Reading side-chain substitutions in a minibinder for RimM

The target is RimM, a ribosome maturation factor from Bacillales. Its site combines hydrophobic patches on strands with loops rich in charged residues, and the starting 65-residue minibinder meets it with two helices and an extended tail.

Target sequence: MTKRWFNVGKIVNTHGIKGEVRVISKTDFAEERYKPGNTLYLFMDGRNEPVEVTVNTHRLHKQFHLLQFKERQNLNEVEELKNAIIKVPEEELGELNEGEFYFHEIIGCEVFTEEGELIGKVKEILTPGANDVWVIGRKGKKDALIPYIESVVKHIDVREKKIEIELMEGLIDE

Starting binder: QTFEEFLEENPEMFNILTDWFREDWEADGMTEEEFAEFLFLQRVFNREADGGEYGDQRVRPRRRQ

Predicted complex (target, then binder):
Amino acid sequence: MTKRWFNVGKIVNTHGIKGEVRVISKTDFAEERYKPGNTLYLFMDGRNEPVEVTVNTHRLHKQFHLLQFKERQNLNEVEELKNAIIKVPEEELGELNEGEFYFHEIIGCEVFTEEGELIGKVKEILTPGANDVWVIGRKGKKDALIPYIESVVKHIDVREKKIEIELMEGLIDE
Amino acid sequence: QTFEEFLEENPEMFNILTDWFREDWEADGMTEEEFAEFLFLQRVFNREADGGEYGDQRVRPRRRQ
Repeated sequence: MTKRWFNVGKIVNTHGIKGEVRVISKTDFAEERYKPGNTLYLFMDGRNEPVEVTVNTHRLHKQFHLLQFKERQNLNEVEELKNAIIKVPEEELGELNEGEFYFHEIIGCEVFTEEGELIGKVKEILTPGANDVWVIGRKGKKDALIPYIESVVKHIDVREKKIEIELMEGLIDE
Repeated sequence: QTFEEFLEENPEMFNILTDWFREDWEADGMTEEEFAEFLFLQRVFNREADGGEYGDQRVRPRRRQ
């Protein structure tokens, strides 16, 4: 069987001289994934095998996660890690509670108004602050931005791949 | 694609998100440019690695307002 790997973050830059790296998280389990002592796997361009690393420290800084690895504790040792994708093996995926959804379950869903008009499809999910924002791809039109809040997103059916929203003034602009 | 090019191609999106989340990123001590860079890197990351697959990230609970 081919081993499956799941993305839990990306190293986007170094931070300082003591081997911290800036990470954009792809996990809701950051407290577990990035916990000191935990093993992570770095997938880097030009390598066939992932690089195994062990978390030494983790802290938040201005919406970035800062990680330092036990094996690489200075700037020279982490410069090559820029752009690496941090993954974990399939057996480490968490189960979701009722009514919770993975991003990959929402991406590609068709988005409808309460009146049944097709707006477009969920193309991307952004996490800019206190609520998520869904980017809706529309045929022949600019992408729409939908805040994931109760007043806007009314119903989600991942089996049918359909999402119902309530349009509000200024929410969708052409 | 560079950060500046991405901003120039998506000015409306960055303007909208900057305004919607101003309280959030100012509370985190970010400048407007740092927030825009955060958005850019997030979008670059979303496009790159997994053909659109997002690992184990969950949709956060809907905000009430």

All structures and binding outcomes here are computed predictions, untested by experiment. Each candidate is built from and compared with the reference, the best design so far. Substituted positions always belong to the binder, and the residues they contact belong to the target.

The first candidate changes G to S at position 52 and Q to E at position 57, both in the tail. G52 has no steady partner, while Q57 lies against target K26 and F103. This binder should bind about as avidly as the reference, which stays. S52 grazes N7, and E57 gains a salt bridge to K26 but loses a backbone hydrogen bond to it, perhaps an even trade.

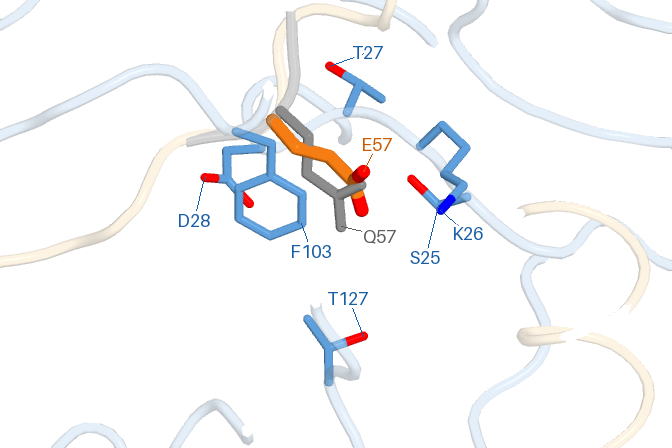
Q to E at position 57 near target K26 and F103, with the old side chain gray, the new one orange and target residues blue. In every panel, a dashed line is a polar contact in that particular model; the text counts only contacts that most of the models share.

Next come F to V at position 21, M to D at 30 and Q to R at 57. Helical F21 covers target P128, G129, N131 and V133, M30 rests on K62 and Q63, and Q57 on K26 and F103. Following these substitutions, predicted binding is greatly reduced. No reliable pose emerges, so removing hydrophobic bulk and placing arginine near K26 are only suspects.

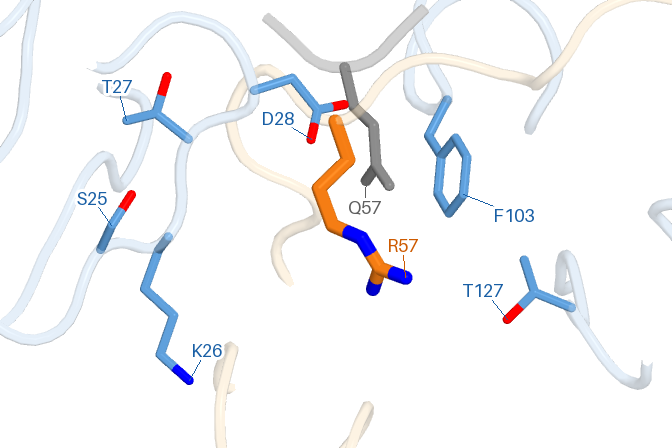
Q to R at position 57, with target K26, D28 and F103.

Another candidate changes E to Q at position 53, V to Q at 59 and P to R at 61. E53 grazes target F6, V59 sits against F103, I106 and Y148, and P61 skims Y148. So edited, the binder is expected to bind more strongly, and it becomes the reference. Q53 now rests on I107, Q59 keeps its packing and adds hydrogen bonds to D132 and W134, and R61 still only skims Y148. The added contacts may explain the gain, though no substitution is isolated.

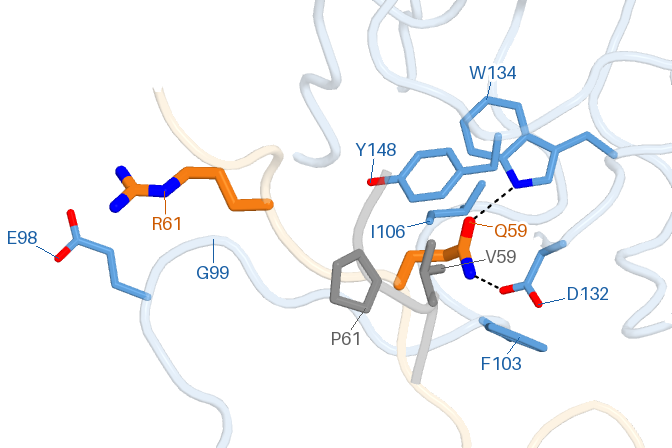
V to Q at position 59 and P to R at 61, with target F103, D132, W134 and Y148.

On this new reference come R to E at position 43, R to V at 47 and R to W at 61. R43 and R47, in the third helix, form salt bridges with target E124, while R61 brushes Y148. Modelled binding deteriorates sharply. W61 spreads over Y148, I149, E150 and V153, but both bridges vanish and E43 faces the like charge of E124, a plausible cost.

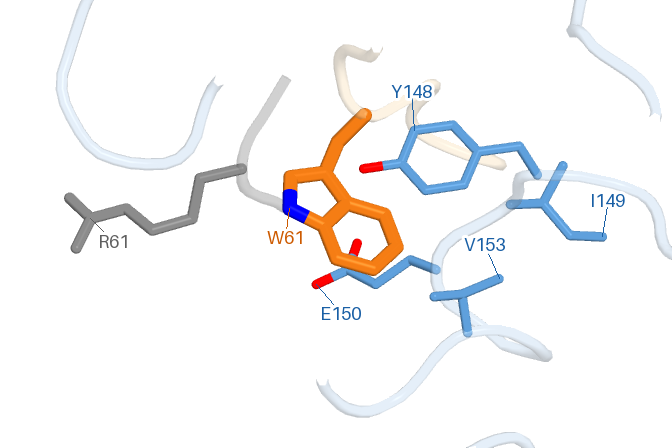
R to W at position 61 near target Y148, I149, E150 and V153, with the old binder laid onto the new pose.

The next candidate changes M to I at position 13, L to I at 17 and R to L at 62. In the second helix, M13 touches target L145 and L17 touches V133 and L145, while R62 has no steady partner. For this set, predicted binding is lower. I13 keeps L145 and L62 settles on Y148, I149, E150 and V153, but I17 trades V133 for P128. Isoleucine branches close to the backbone and may fit this helix less well.

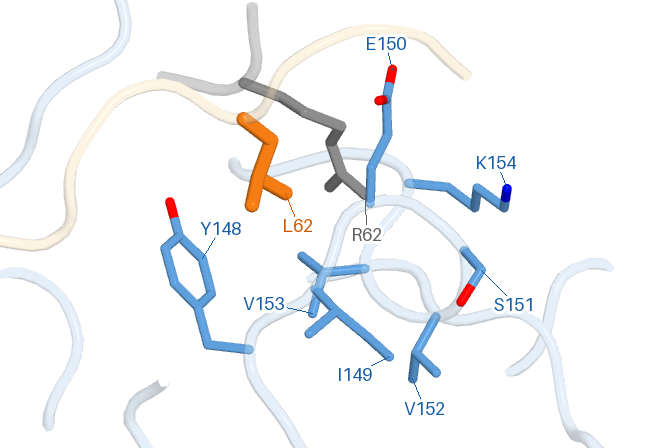
R to L at position 62, with target Y148, I149, E150 and V153.

Now take L to F at position 17, E to H at 48 and R to Q at 61. L17 lies on target V133 and L145, E48 pairs with K10, and R61 brushes Y148. This binder should bind far less avidly than the reference. The model cannot place it with confidence, leaving crowding at 17 or a lost charge pair at 48 as guesses.

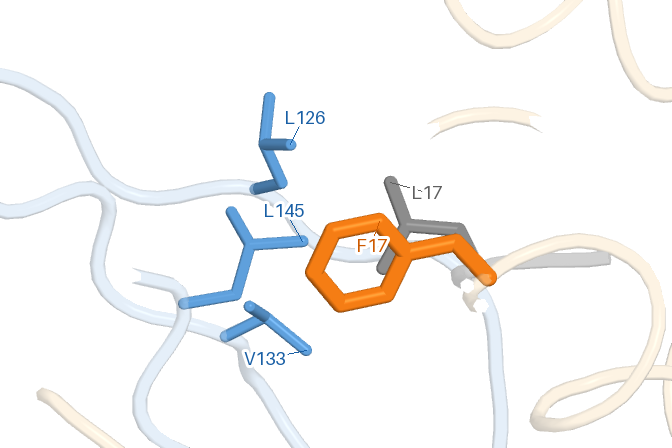
L to F at position 17, laid onto the earlier pose beside target L126, V133 and L145.

Then come Q to N at position 57 and Q to T at 59. Q57 touches target K26, T27, D28 and F103, while Q59 packs against F103, I106 and Y148 and hydrogen bonds to D132 and W134. Following these substitutions, predicted binding is enhanced, and both enter the reference. N57 hydrogen bonds to target D28. T59 gives up D132 and W134 but adds packing and a hydrogen bond at F101. Shorter polar side chains may seat the tail more snugly, and binder R61 now also packs against Y148.

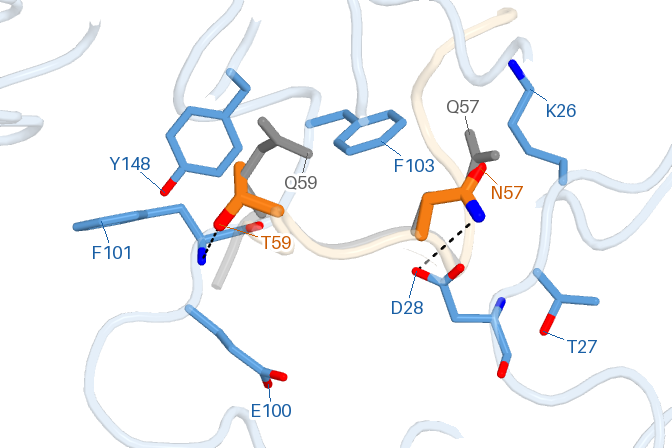
Q to T at position 59 and Q to N at 57, with target D28, F101, F103 and Y148.

The following candidate changes F to Y at position 45, Q to Y at 53 and D to L at 56. F45, in the third helix, nestles among target N7, G9, K10, K26 and I85. Q53 touches I107 and the I125 backbone, and D56 bonds to T27, R33 and nearby backbone. With these changes, the binder is expected to bind much less strongly. Y45 loses its steady contacts, Y53 moves to E124, and L56 gains hydrophobic neighbors but forfeits the R33 salt bridge. The new packing probably cannot replace that polar network and the ring's contacts.

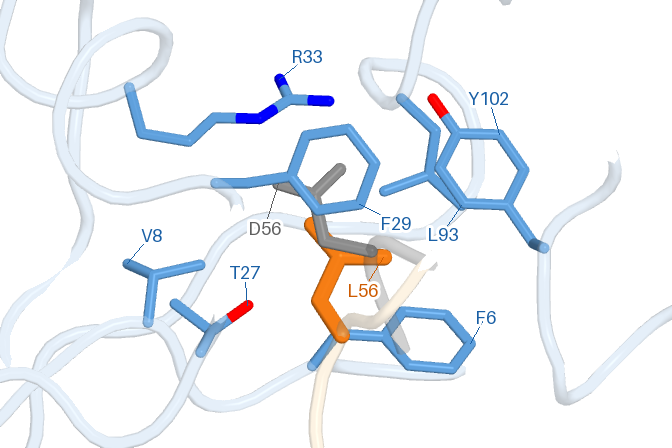
D to L at position 56, with target V8, F29, R33 and L93.

Consider F to L at position 45 with G to A at 52. F45 occupies its niche by target K10 and I85, and G52 grazes N7 and K26. Computed binding deteriorates against the reference. Neither new residue holds a steady contact. Since tyrosine also lost contact at 45, the niche may specifically suit phenylalanine.

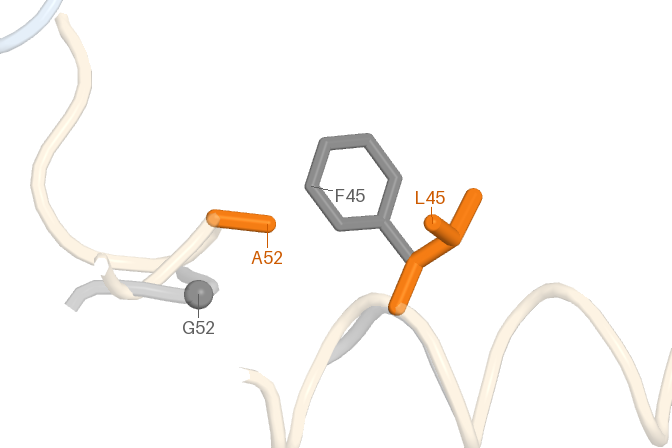
F to L at position 45 and G to A at 52, with the old binder laid onto the new pose and no target residue close enough to draw.

F to L at position 45 returns, now with R to L at 62. F45 has the same niche, and R62 skims target A130. For this pair, predicted binding is lower. L62 gains packing on N131 and I149 and backbone bonds to Y148 and E150, but L45 only brushes K26, again suggesting that the ring matters.

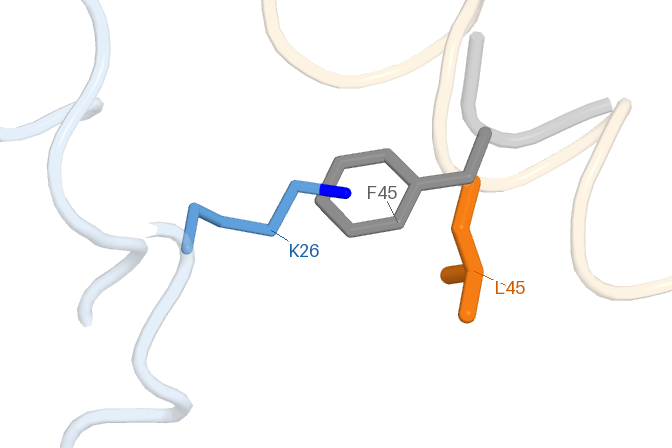
F to L at position 45 near target K26, with the old binder laid onto the new pose.

Next are E to Y at position 48, D to E at 56 and R to K at 63. E48 pairs with target K10, D56 with R33, and R63 with D28 and D132. This binder should bind less avidly than the reference. The pose shifts, and although E56 preserves the aspartate's contacts, Y48 has no steady partner and K63 only grazes E150. The lost salt bridges are a likely cause.

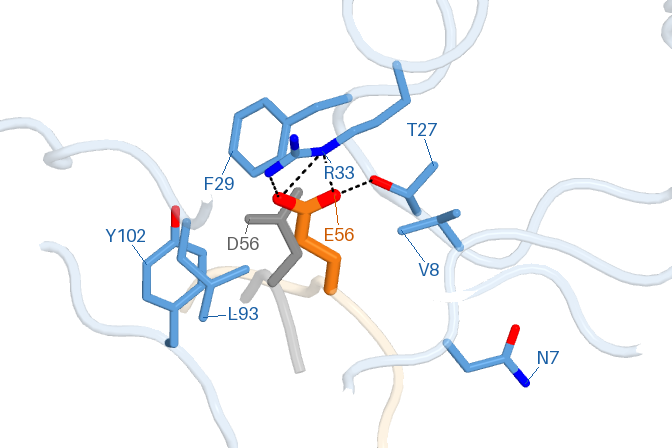
D to E at position 56, with target N7, T27, F29 and R33.

Another candidate changes E to D at position 34, F to W at 35 and R to E at 58. Helical E34 pairs with target K62 and F35 rests on P128, while R58 touches F29 and L96 and pairs with E100. Following these substitutions, predicted binding is greatly reduced. D34 and W35 keep their partners, but the pose moves and E58 takes up contacts that binder D56 had, including R33. The charge reversal seems to pull the tail out of register.

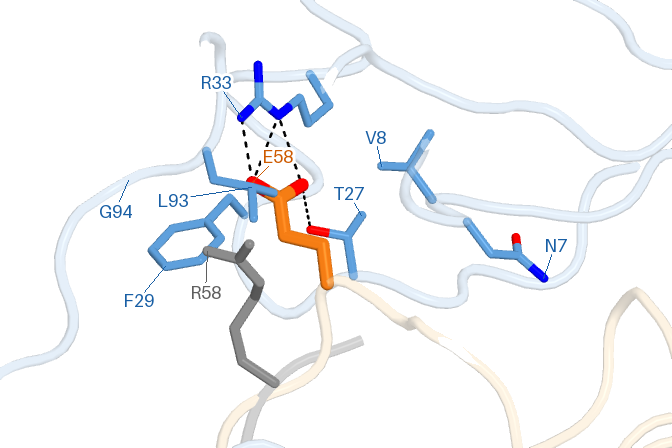
R to E at position 58 near target T27, F29 and R33, with the old binder laid onto the new pose.

Now N to D at position 15 accompanies R to L at 62. N15, in the second helix, has no steady partner, and R62 skims target A130. So edited, the binder is expected to bind less strongly. D15 remains unengaged and L62 packs against N131 and I149, which does not explain the decline. Elsewhere, binder residues 28 to 30 lose contacts with K62 and Q63, as in several earlier candidates.

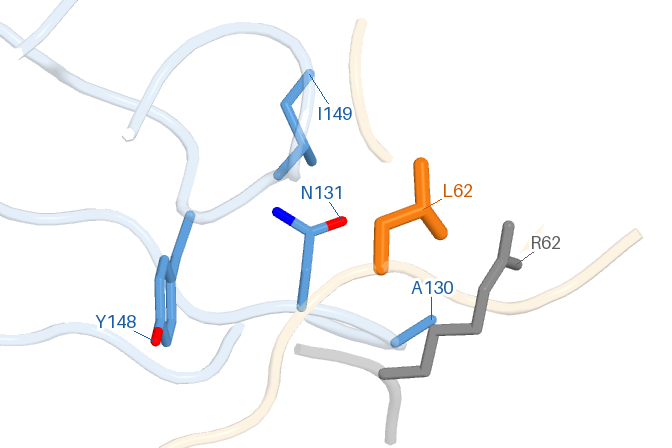
R to L at position 62 near target N131, Y148 and I149, with the old binder laid onto the new pose.

Then come M to L at position 13 and D to A at 28, both in the second helix. M13 touches target L145, and binder D28 hydrogen bonds to Q63. Modelled binding holds roughly steady, and the reference stays. L13 barely reaches L145 and A28 only skims K62 and Q63, suggesting that the original contacts contribute little.

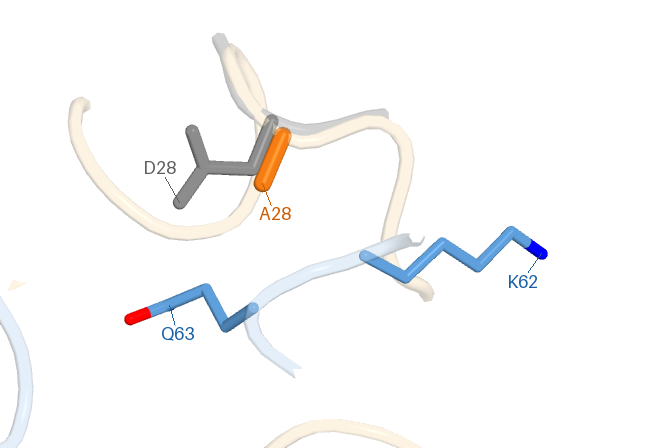
D to A at position 28, with target K62 and Q63.

The next candidate changes F to M at position 21, E to K at 34 and R to Q at 58. F21 covers the patch around target P128 and V133, E34 pairs with K62, and R58 pairs with E100. For this set, predicted binding is much lower. In a shifted pose, M21 retains only P128, K34 has no steady partner, and Q58 keeps F29 but loses E100. Thinner packing and two missing salt bridges probably add up.

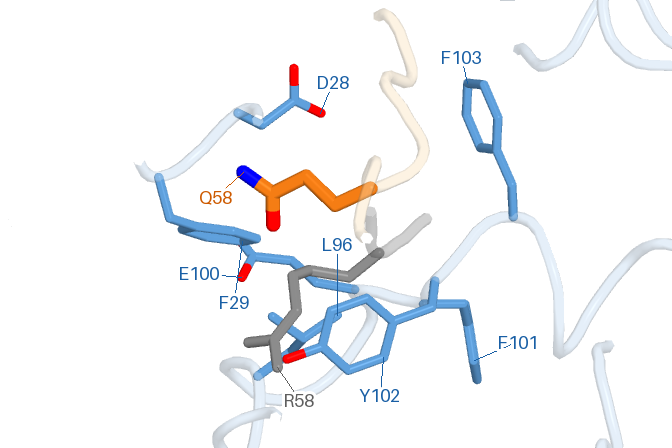
R to Q at position 58, with target F29, L96 and E100.

Take L to I at position 17 with R to K at 60. L17 lies on target V133 and L145, while R60 touches D28 and pairs with E100. This binder should bind less avidly than the reference. I17 again swaps V133 for P128, and K60 loses the salt bridge. Keeping hydrophobicity and charge seems insufficient when shape changes.

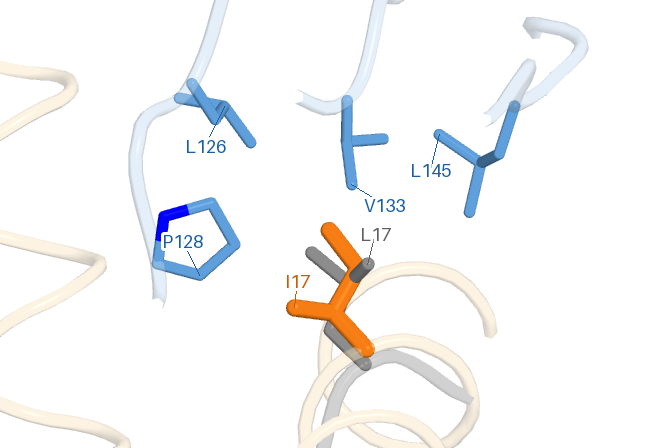
L to I at position 17, with target P128, V133 and L145.

Now come L to F at position 39, G to M at 51 and R to Q at 61. Helical L39 rests on target P128, the G51 backbone bonds to N7, and R61 lies along Y148 to E150, bonding to the I149 and V153 backbone. Following these substitutions, predicted binding is greatly reduced. F39 moves to L126, M51 loses N7, and Q61 keeps its packing without the hydrogen bonds. The tail may depend on glycine's flexibility and arginine's reach.

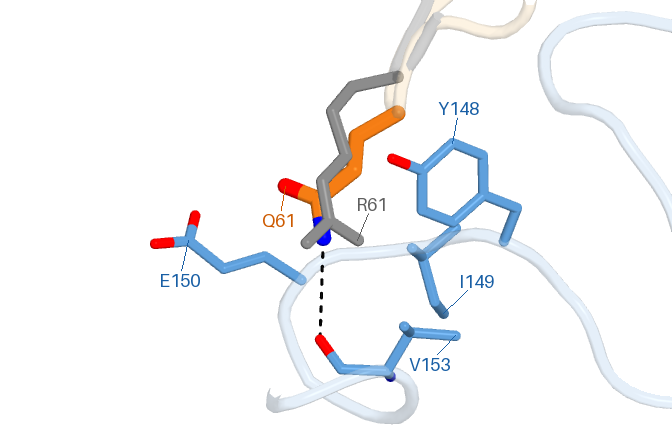
R to Q at position 61, with target Y148, I149, E150 and V153.

The best design overall carries E to Q at position 53, Q to N at 57, V to T at 59 and P to R at 61. It is predicted to bind far better than the starting binder, with a confidently modelled interface.

Final binder: QTFEEFLEENPEMFNILTDWFREDWEADGMTEEEFAEFLFLQRVFNREADGGQYGDNRTRRRRRQ

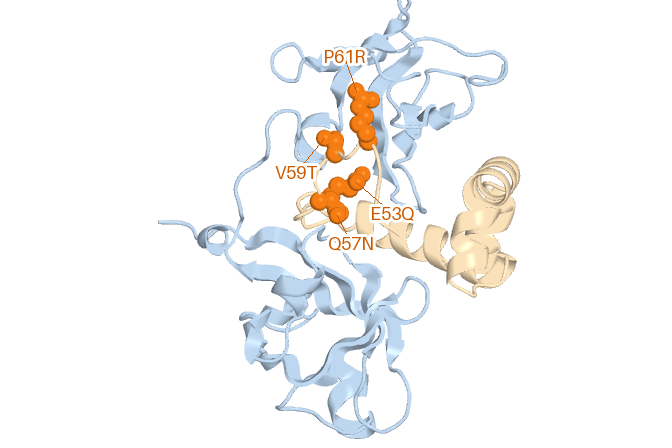
The final complex, with the target pale blue, the binder pale orange and side chains that differ from the start as orange spheres.

The predictions favor helices that supply well-fitted hydrophobic side chains: binder L17, W20 and F21 over target V133 and its neighbors, and F45 beside target K10 and I85. They favor complementary charges, with binder E34 facing target K62, R43 facing E124, E48 facing K10, D56 facing R33, R58 and R60 facing E100, and R63 facing D28 and D132. In the tail, they favor glutamine at 53, short polar residues at 57 and 59, and arginine at 61, while positions 13 and 28 appear tolerant. Because substitutions always came in groups, each preference is an inference. The models argue against reversing paired charges, replacing F21 or F45, putting isoleucine at 17, and trading polar bonds for extra hydrophobic contact in the tail.